The binder covers a patch on a DUF6894 domain-containing protein from Alphaproteobacteria where a helical stretch lies beside a loop and the edge of a sheet. The surface mixes charged side chains with aromatic and other nonpolar ones.

Target sequence: MPRYYFDIKDGQDFPDAEGSEWPDLNAARVEAVRYAAEVLKEMPERFWHCEAWLMSVFDQHRQPLFTLKFVAETAPLPKAA

Starting design, an antibody Fv: VH: QVQLQESGPGLVKPSETLSLTCTVSGFSDDYYGDHWVRQAPGKGLEWLGVIFIDSSTKYNTPFTSRLTISVDTSKNQFSLKLSSVTAADTAVYYCARLSGPNSHHWGQGTLVTVSS VL: EIVLTQSPDFQSVTPKEKVTITCRASQSVGIDLHWYQQKPDQSPKLLIKHASLLLSGIPSRFSGSGSGTDFTLTINSLEAEDAATYYCQQSDTTPYTFGQGTKLEIK

A model of the two together, with the target as the first chain:
Amino acid sequence: MPRYYFDIKDGQDFPDAEGSEWPDLNAARVEAVRYAAEVLKEMPERFWHCEAWLMSVFDQHRQPLFTLKFVAETAPLPKAA
Amino acid sequence: QVQLQESGPGLVKPSETLSLTCTVSGFSDDYYGDHWVRQAPGKGLEWLGVIFIDSSTKYNTPFTSRLTISVDTSKNQFSLKLSSVTAADTAVYYCARLSGPNSHHWGQGTLVTVSS
Amino acid sequence: EIVLTQSPDFQSVTPKEKVTITCRASQSVGIDLHWYQQKPDQSPKLLIKHASLLLSGIPSRFSGSGSGTDFTLTINSLEAEDAATYYCQQSDTTPYTFGQGTKLEIK
Repeated sequence: MPRYYFDIKDGQDFPDAEGSEWPDLNAARVEAVRYAAEVLKEMPERFWHCEAWLMSVFDQHRQPLFTLKFVAETAPLPKAA
Repeated sequence: QVQLQESGPGLVKPSETLSLTCTVSGFSDDYYGDHWVRQAPGKGLEWLGVIFIDSSTKYNTPFTSRLTISVDTSKNQFSLKLSSVTAADTAVYYCARLSGPNSHHWGQGTLVTVSS
Repeated sequence: EIVLTQSPDFQSVTPKEKVTITCRASQSVGIDLHWYQQKPDQSPKLLIKHASLLLSGIPSRFSGSGSGTDFTLTINSLEAEDAATYYCQQSDTTPYTFGQGTKLEIK
């Protein structure tokens, strides 16, 4: 099975040195979502330490495939009456 | 090829502190949590606690007053200290690391016997 | 704390039969329920994560299903090497908890 790498950037870089094997790109896309959700659930304060929480996924040659980006947008200021 | 190995004394006297170290070879910056799990002889698995990469810890309820989990990233090690042990703490102790999506690397386990 | 109750506690099974093990959670864990296999004198081995995702290298005769509070591990056509104790484990809420285990033996 192809090997994929799932790097996290949350103000620090956590490159996936080991990688993991998944049947195809669609399986890797689903796992990226599940893995990101798991990490965010366990350490939610780290989401607020950076402007964007990123998971970048690479193929076996470390060529980029896609990136998941989690951001919070500040609500617009209310219009003065 | 992440591999985990528990080490520490196999025999601990009652009322003393059980201290174990898990050495991780093939260390990677991609992990997010390090766990300790134990299994009393002939019994099921019991989760003890976890330390996450932000140094936060969570402990199973019966152990909150006795258990400390710590990490030494410079040595690729994480540790367990369980104070005030009794014969009920006799078990095989396992370390485990969550590392990436394929995540569940376990040590071989080490038997710790609490006996006078 | 979330209690996981497995059924049965023990089952003696003829090779090639279908085996079903259930795990019931005391409150919803979504899909954060995982299945481990432990053979005698070995460390636990993760078979299935997130209720139904079979890990690489695990035989296709293993499958999992369920969400919320009711989960099932199925072994289609049991093999002699499948004699082991099986545990469910939840990771929805700390403290993480294991079921009490289901021991499978070969008749």

Binder residues are marked heavy or light, and numbering runs sequentially along each chain rather than by an antibody scheme. All structures and outcomes here are computed, not measured. Each trial is compared with the baseline, the best design so far.

## Trial 1: heavy L98R

After heavy L98R in CDR-H3, how well is the antibody expected to bind?

Result: Probably far better than before.

Leucine makes no lasting contact, whereas arginine forms a salt bridge with target E38 on the helix. Its reach and positive charge plausibly suit this acidic spot. Nearby, heavy Y32 loses its hydrogen bond to target E38, while heavy Y31 gains contacts with target I8, D10 and F14. The change joins the baseline.

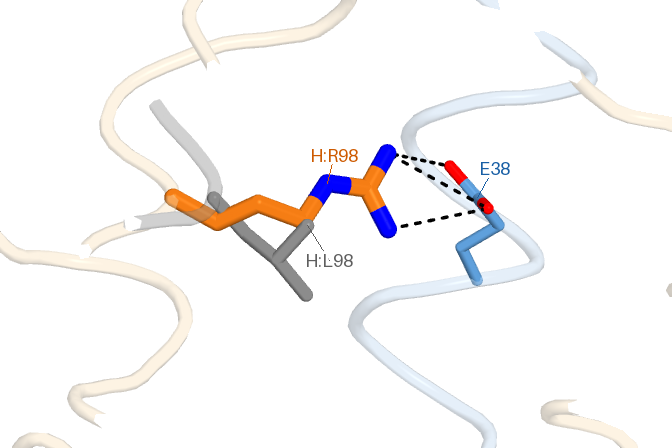
Heavy L98R beside target E38, with the old side chain gray, the new one orange and the target blue. These views use one predicted model apiece and draw its polar contacts as dashes; the discussion ignores those that don't recur across predictions.

## Trial 2: heavy Y31E and R98M

Do heavy Y31E and R98M together gain or lose affinity?

Result: They lose predicted affinity.

Heavy Y31, in CDR-H1, lies against target I8, F14, V39 and M43 and hydrogen-bonds to target D10 and W53. Glutamate keeps none of this, uncharged methionine gives up the salt bridge to target E38, and the antibody shifts position. Either change could be responsible, and neither is kept.

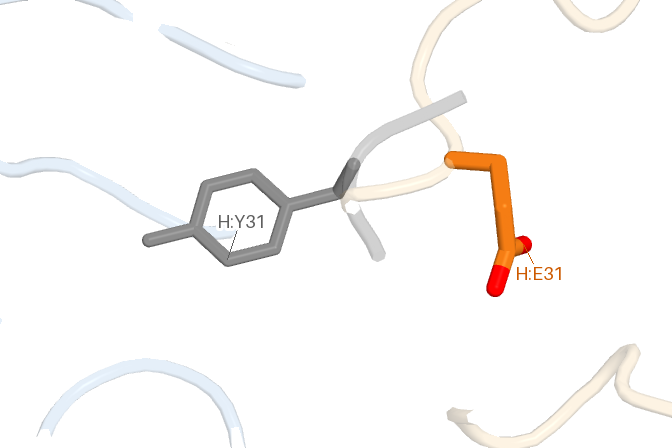
Heavy Y31E, with the old binder laid onto the new pose.

## Trial 3: heavy D29N and S56T

Do heavy D29N and S56T help, hurt or make no difference?

Result: They are predicted to be neutral.

In CDR-H1, aspartate rests on target P15, while asparagine only grazes that loop. In CDR-H2, neither serine nor threonine holds a contact. These mild changes appear peripheral, and the baseline stands.

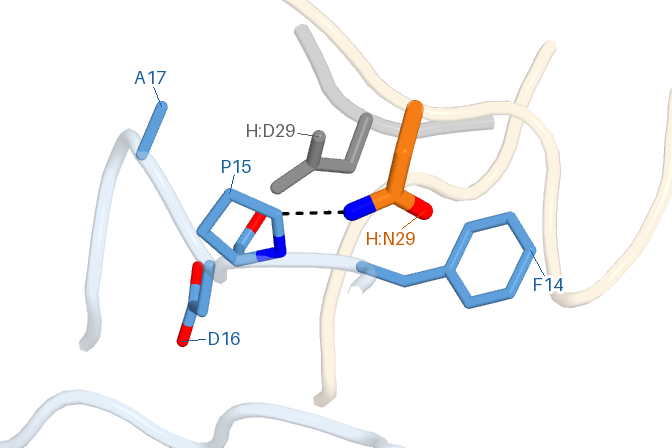
Heavy D29N near target F14, P15, D16 and A17.

## Trial 4: heavy I53P and P101R

Is binding up, down or flat after heavy I53P and P101R?

Result: Far down, by prediction.

Heavy I53 in CDR-H2 contacts target F14, M43 and R46, and heavy P101 in CDR-H3 sits against target F6, E31 and Y35. The variant cannot be placed reliably, so its contacts are unknown. Proline may distort one loop, or arginine may crowd the other's aromatic niche. Both changes are dropped.

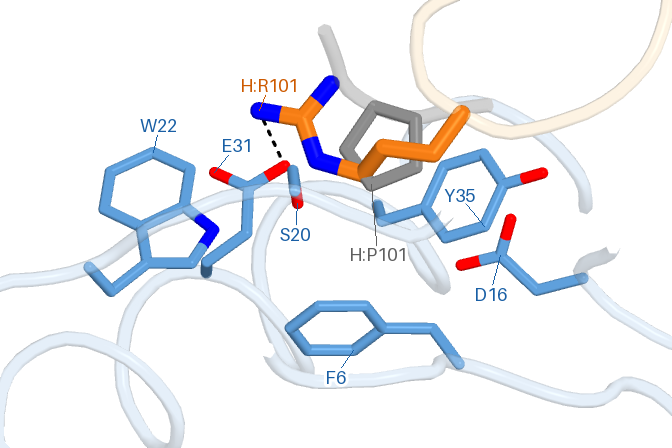
Heavy P101R with target F6, D16, S20, W22, E31 and Y35.

## Trial 5: heavy D29N

Is heavy D29N alone bad news for binding?

Result: No, predicted binding stays about the same.

Asparagine can donate a hydrogen bond, and it trades aspartate's packing on target P15 for a bond to that residue's backbone. Such a bond may merely replace one with water. The baseline is unchanged.

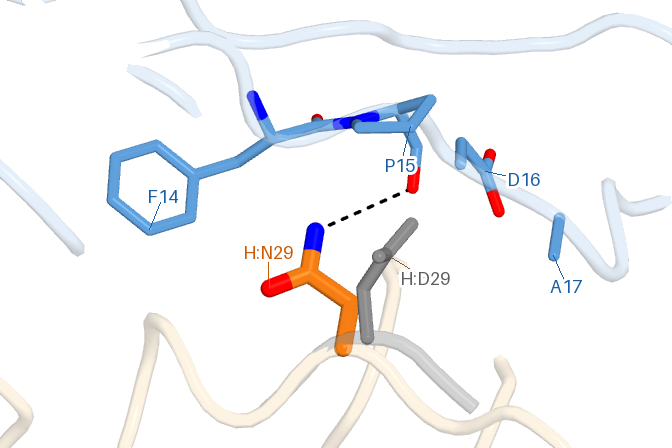
Heavy D29N beside target F14, P15, D16 and A17.

## Trial 6: heavy G33A and light T94F

How does a variant with heavy G33A and light T94F compare with the baseline?

Result: It is predicted to bind more tightly.

Neither original residue, in CDR-H1 and CDR-L3 respectively, holds a contact, and both larger, nonpolar replacements just brush target E42. Elsewhere, heavy F27 settles against target A17 and E18, and heavy R98 gains a hydrogen bond to target Y35. The benefit may be indirect and cannot be assigned to either change. Both are carried forward.

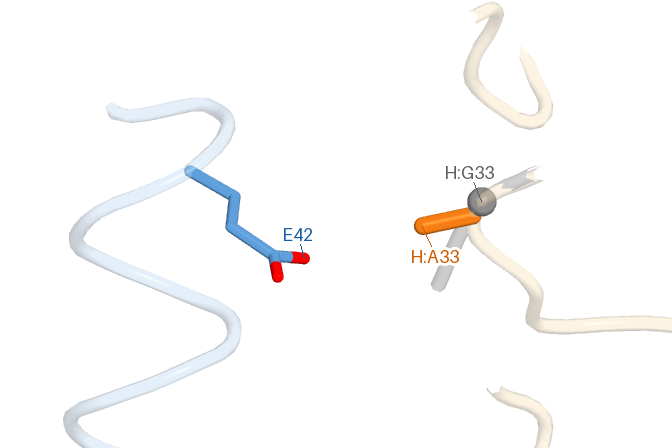
Heavy G33A near target E42.

## Trial 7: heavy G100S

What happens to binding after heavy G100S in CDR-H3?

Result: It is expected to weaken.

Glycine's backbone hydrogen-bonds to target Y35. Serine bonds to target D16 instead, and heavy R98 also loses its bond to target Y35. Adding a side chain may unsettle the loop against the helix. Glycine stays.

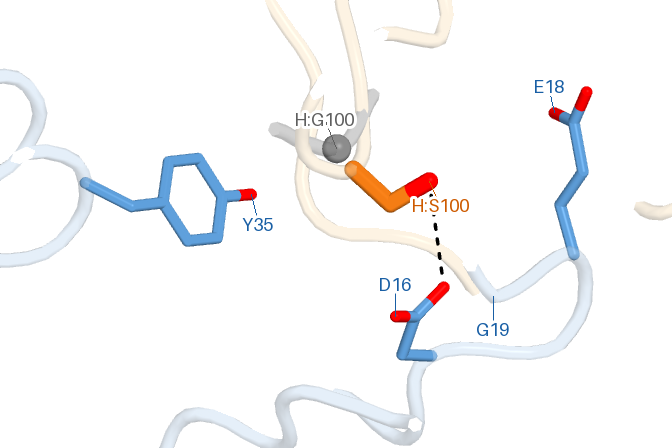
Heavy G100S among target D16, E18, G19 and Y35.

## Trial 8: heavy I53L

Does heavy I53L gain or lose affinity?

Result: Neither; computed affinity is roughly conserved.

Isoleucine touches target F14 and R46, while leucine touches target F14 and M43. Equal in size and similarly nonpolar, they seem to serve this patch alike. The baseline keeps isoleucine.

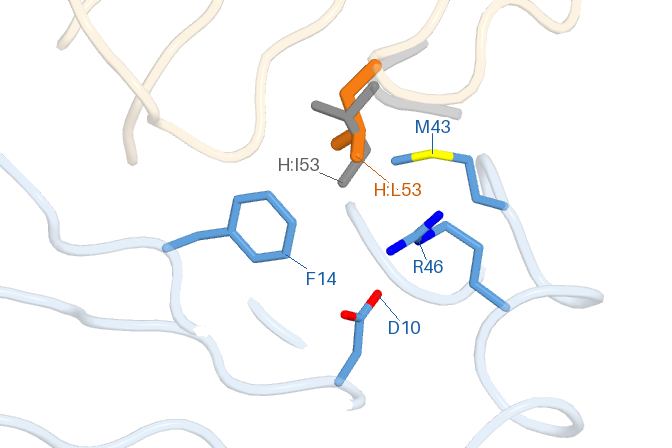
Heavy I53L with target D10, F14, M43 and R46.

## Trial 9: heavy I53V

Is heavy I53V helpful, harmful or neutral?

Result: Helpful, according to the prediction.

Valine also exchanges target R46 for M43 while keeping F14, so these contacts do not explain its advantage over leucine. The smaller side chain may let the antibody settle differently: light H50 gains packing and a hydrogen bond with target E38, although heavy F27 leaves the target loop. Valine enters the baseline.

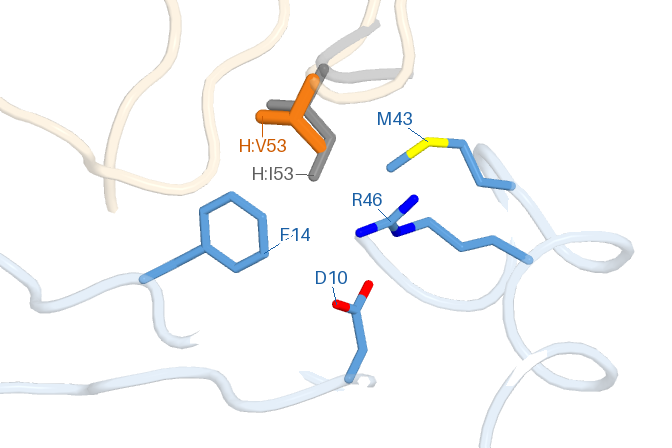
Heavy I53V with target D10, F14, M43 and R46.

## Trial 10: heavy H105V and light S56R

Up, down or flat: where does binding go with heavy H105V and light S56R?

Result: Modelled binding goes down.

In CDR-L2, serine only skims target M1 and E21, and arginine makes a salt bridge with the latter. In CDR-H3, however, valine loses histidine's hydrogen bond and packing with target E18, and heavy V2 and S99 let go of it too. Those losses may outweigh the new bridge, though the changes are not tested separately. Neither is kept.

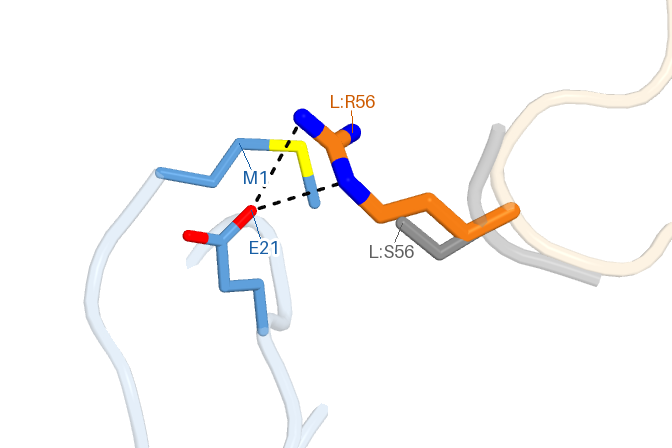
Light S56R beside target M1 and E21.

## Trial 11: heavy G100S

With heavy V53 now in place, is heavy G100S bad news?

Result: Yes, predicted binding suffers.

The backbone bond to target Y35 disappears, and serine only grazes its surroundings. Light H50 also loses hold of target E38, suggesting that the disturbance spreads. The baseline stands.

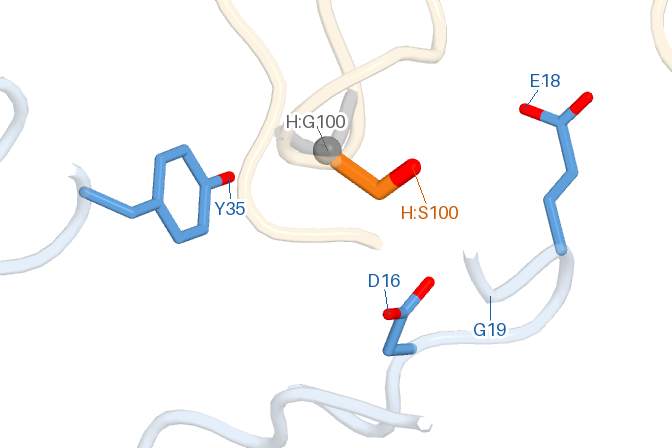
Heavy G100S near target D16, E18, G19 and Y35.

## Trial 12: heavy S99F

How does heavy S99F, in CDR-H3, bind relative to the baseline?

Result: Far more weakly, in the model.

Serine's hydroxyl hydrogen-bonds to target E18. Phenylalanine has no such group and makes only glancing contact with target E18 and Y35. Heavy V2, R98 and H105 lose packing on that pair, as though the ring displaces its neighbours. Serine stays.

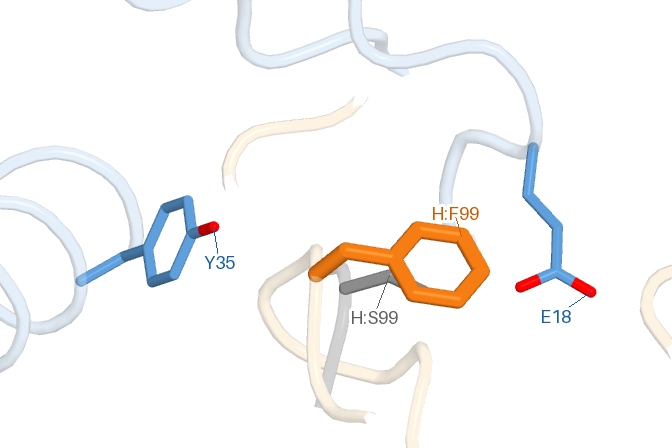
Heavy S99F with target E18 and Y35.

## Trial 13: heavy G100I

After heavy G100I, how well should the antibody bind?

Result: Far less well, by prediction.

Isoleucine keeps the backbone bond to target Y35 and adds packing against target F6, D16 and Y35. Yet heavy V2, Y31 and R98 each lose some packing. Loss of that bond therefore cannot explain both serine and isoleucine. More likely, the loop needs glycine's small size or backbone freedom. The change is dropped.

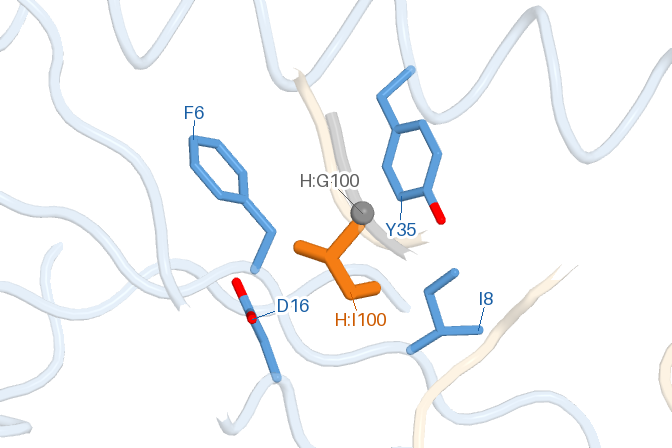
Heavy G100I among target F6, I8, D16 and Y35.

## Trial 14: heavy R98S

Is affinity gained or lost with heavy R98S?

Result: Predicted affinity falls sharply.

Arginine now lies against target Y35 and forms salt bridges with target E38 and E42. Short, neutral serine holds none of them, and heavy S99 and light H50 lose hydrogen bonds as well. Arginine appears to support a wider network, and it stays.

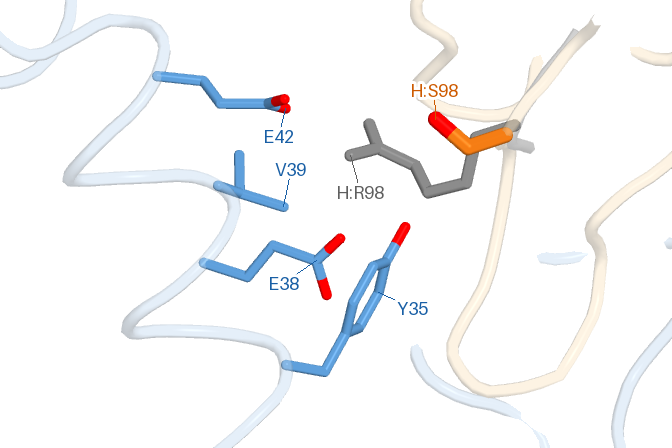
Heavy R98S with target Y35, E38, V39 and E42.

## Trial 15: light H50L

Does light H50L, in CDR-L2, help, hurt or do neither?

Result: It hurts computed binding.

Leucine preserves histidine's packing against target R34 and E38 but cannot hydrogen-bond to the glutamate. Heavy R98 also loses its bridge to target E38, which seems to need a polar partner beyond simple packing. Histidine is retained.

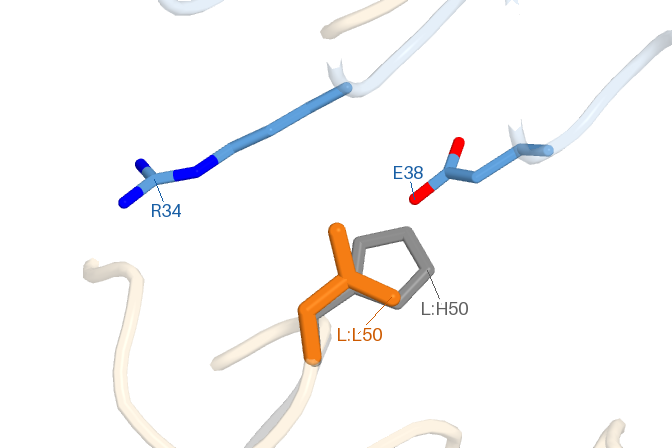
Light H50L beside target R34 and E38.

## Trial 16: heavy S56I and G100S

Does binding rise, fall or hold with heavy S56I and G100S?

Result: It is predicted to fall.

Heavy S56 brushes target M43, and isoleucine finds no lasting contact. Heavy S100 again swaps the backbone bond to target Y35 for a bond to target D16. Since heavy G100S alone is unfavorable on this baseline, it could account for the decline. Neither change is kept.

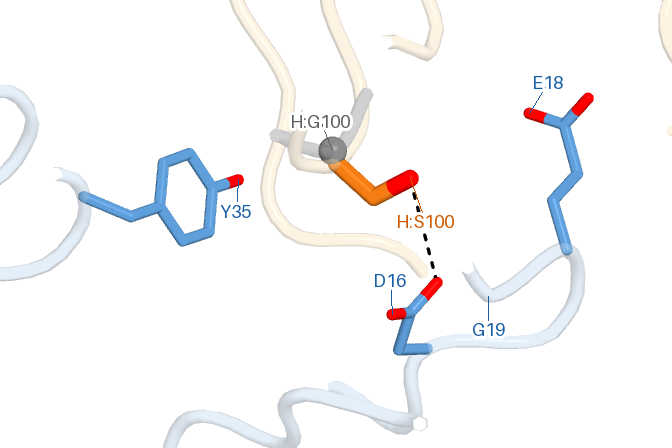
Heavy G100S with target D16, E18, G19 and Y35.

## What this target wants

The best design carries heavy G33A, I53V and L98R with light T94F, and is predicted to bind far better than the start.

Final sequence: VH: QVQLQESGPGLVKPSETLSLTCTVSGFSDDYYADHWVRQAPGKGLEWLGVIFVDSSTKYNTPFTSRLTISVDTSKNQFSLKLSSVTAADTAVYYCARRSGPNSHHWGQGTLVTVSS VL: EIVLTQSPDFQSVTPKEKVTITCRASQSVGIDLHWYQQKPDQSPKLLIKHASLLLSGIPSRFSGSGSGTDFTLTINSLEAEDAATYYCQQSDTFPYTFGQGTKLEIK

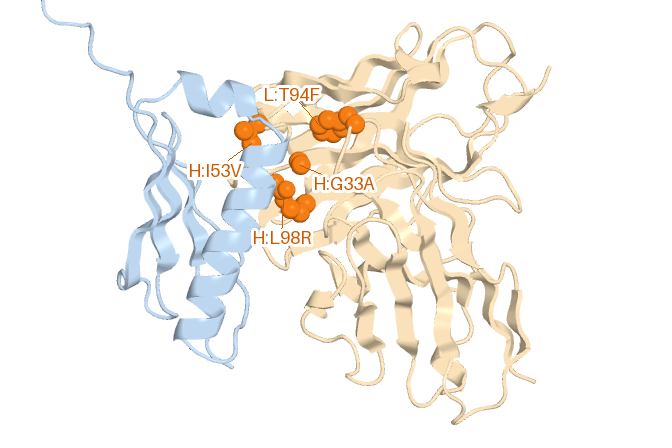
The final complex, with the target pale blue, the binder pale orange and side chains that differ from the start as orange spheres.

Most clearly, the predictions favor a long, positive side chain at heavy 98, facing target E38 and E42, supported by a hydrogen-bonding histidine at light 50. They favor small, polar serine at heavy 99 for target E18, and glycine at heavy 100 beside target Y35. At heavy 53, compact valine does better against target F14 and M43 than isoleucine or leucine.

Paired changes give less certain support to aromatic heavy Y31 on the nonpolar patch, heavy P101 against target F6 and Y35, heavy H105 at target E18, and the combination of heavy A33 with light F94.

The predictions argue against removing the charge at heavy 98, adding bulk at heavy 99 or 100, and giving the target's glutamates nonpolar partners in place of hydrogen-bonding ones. They favor preserving that polar network over adding a contact at its expense.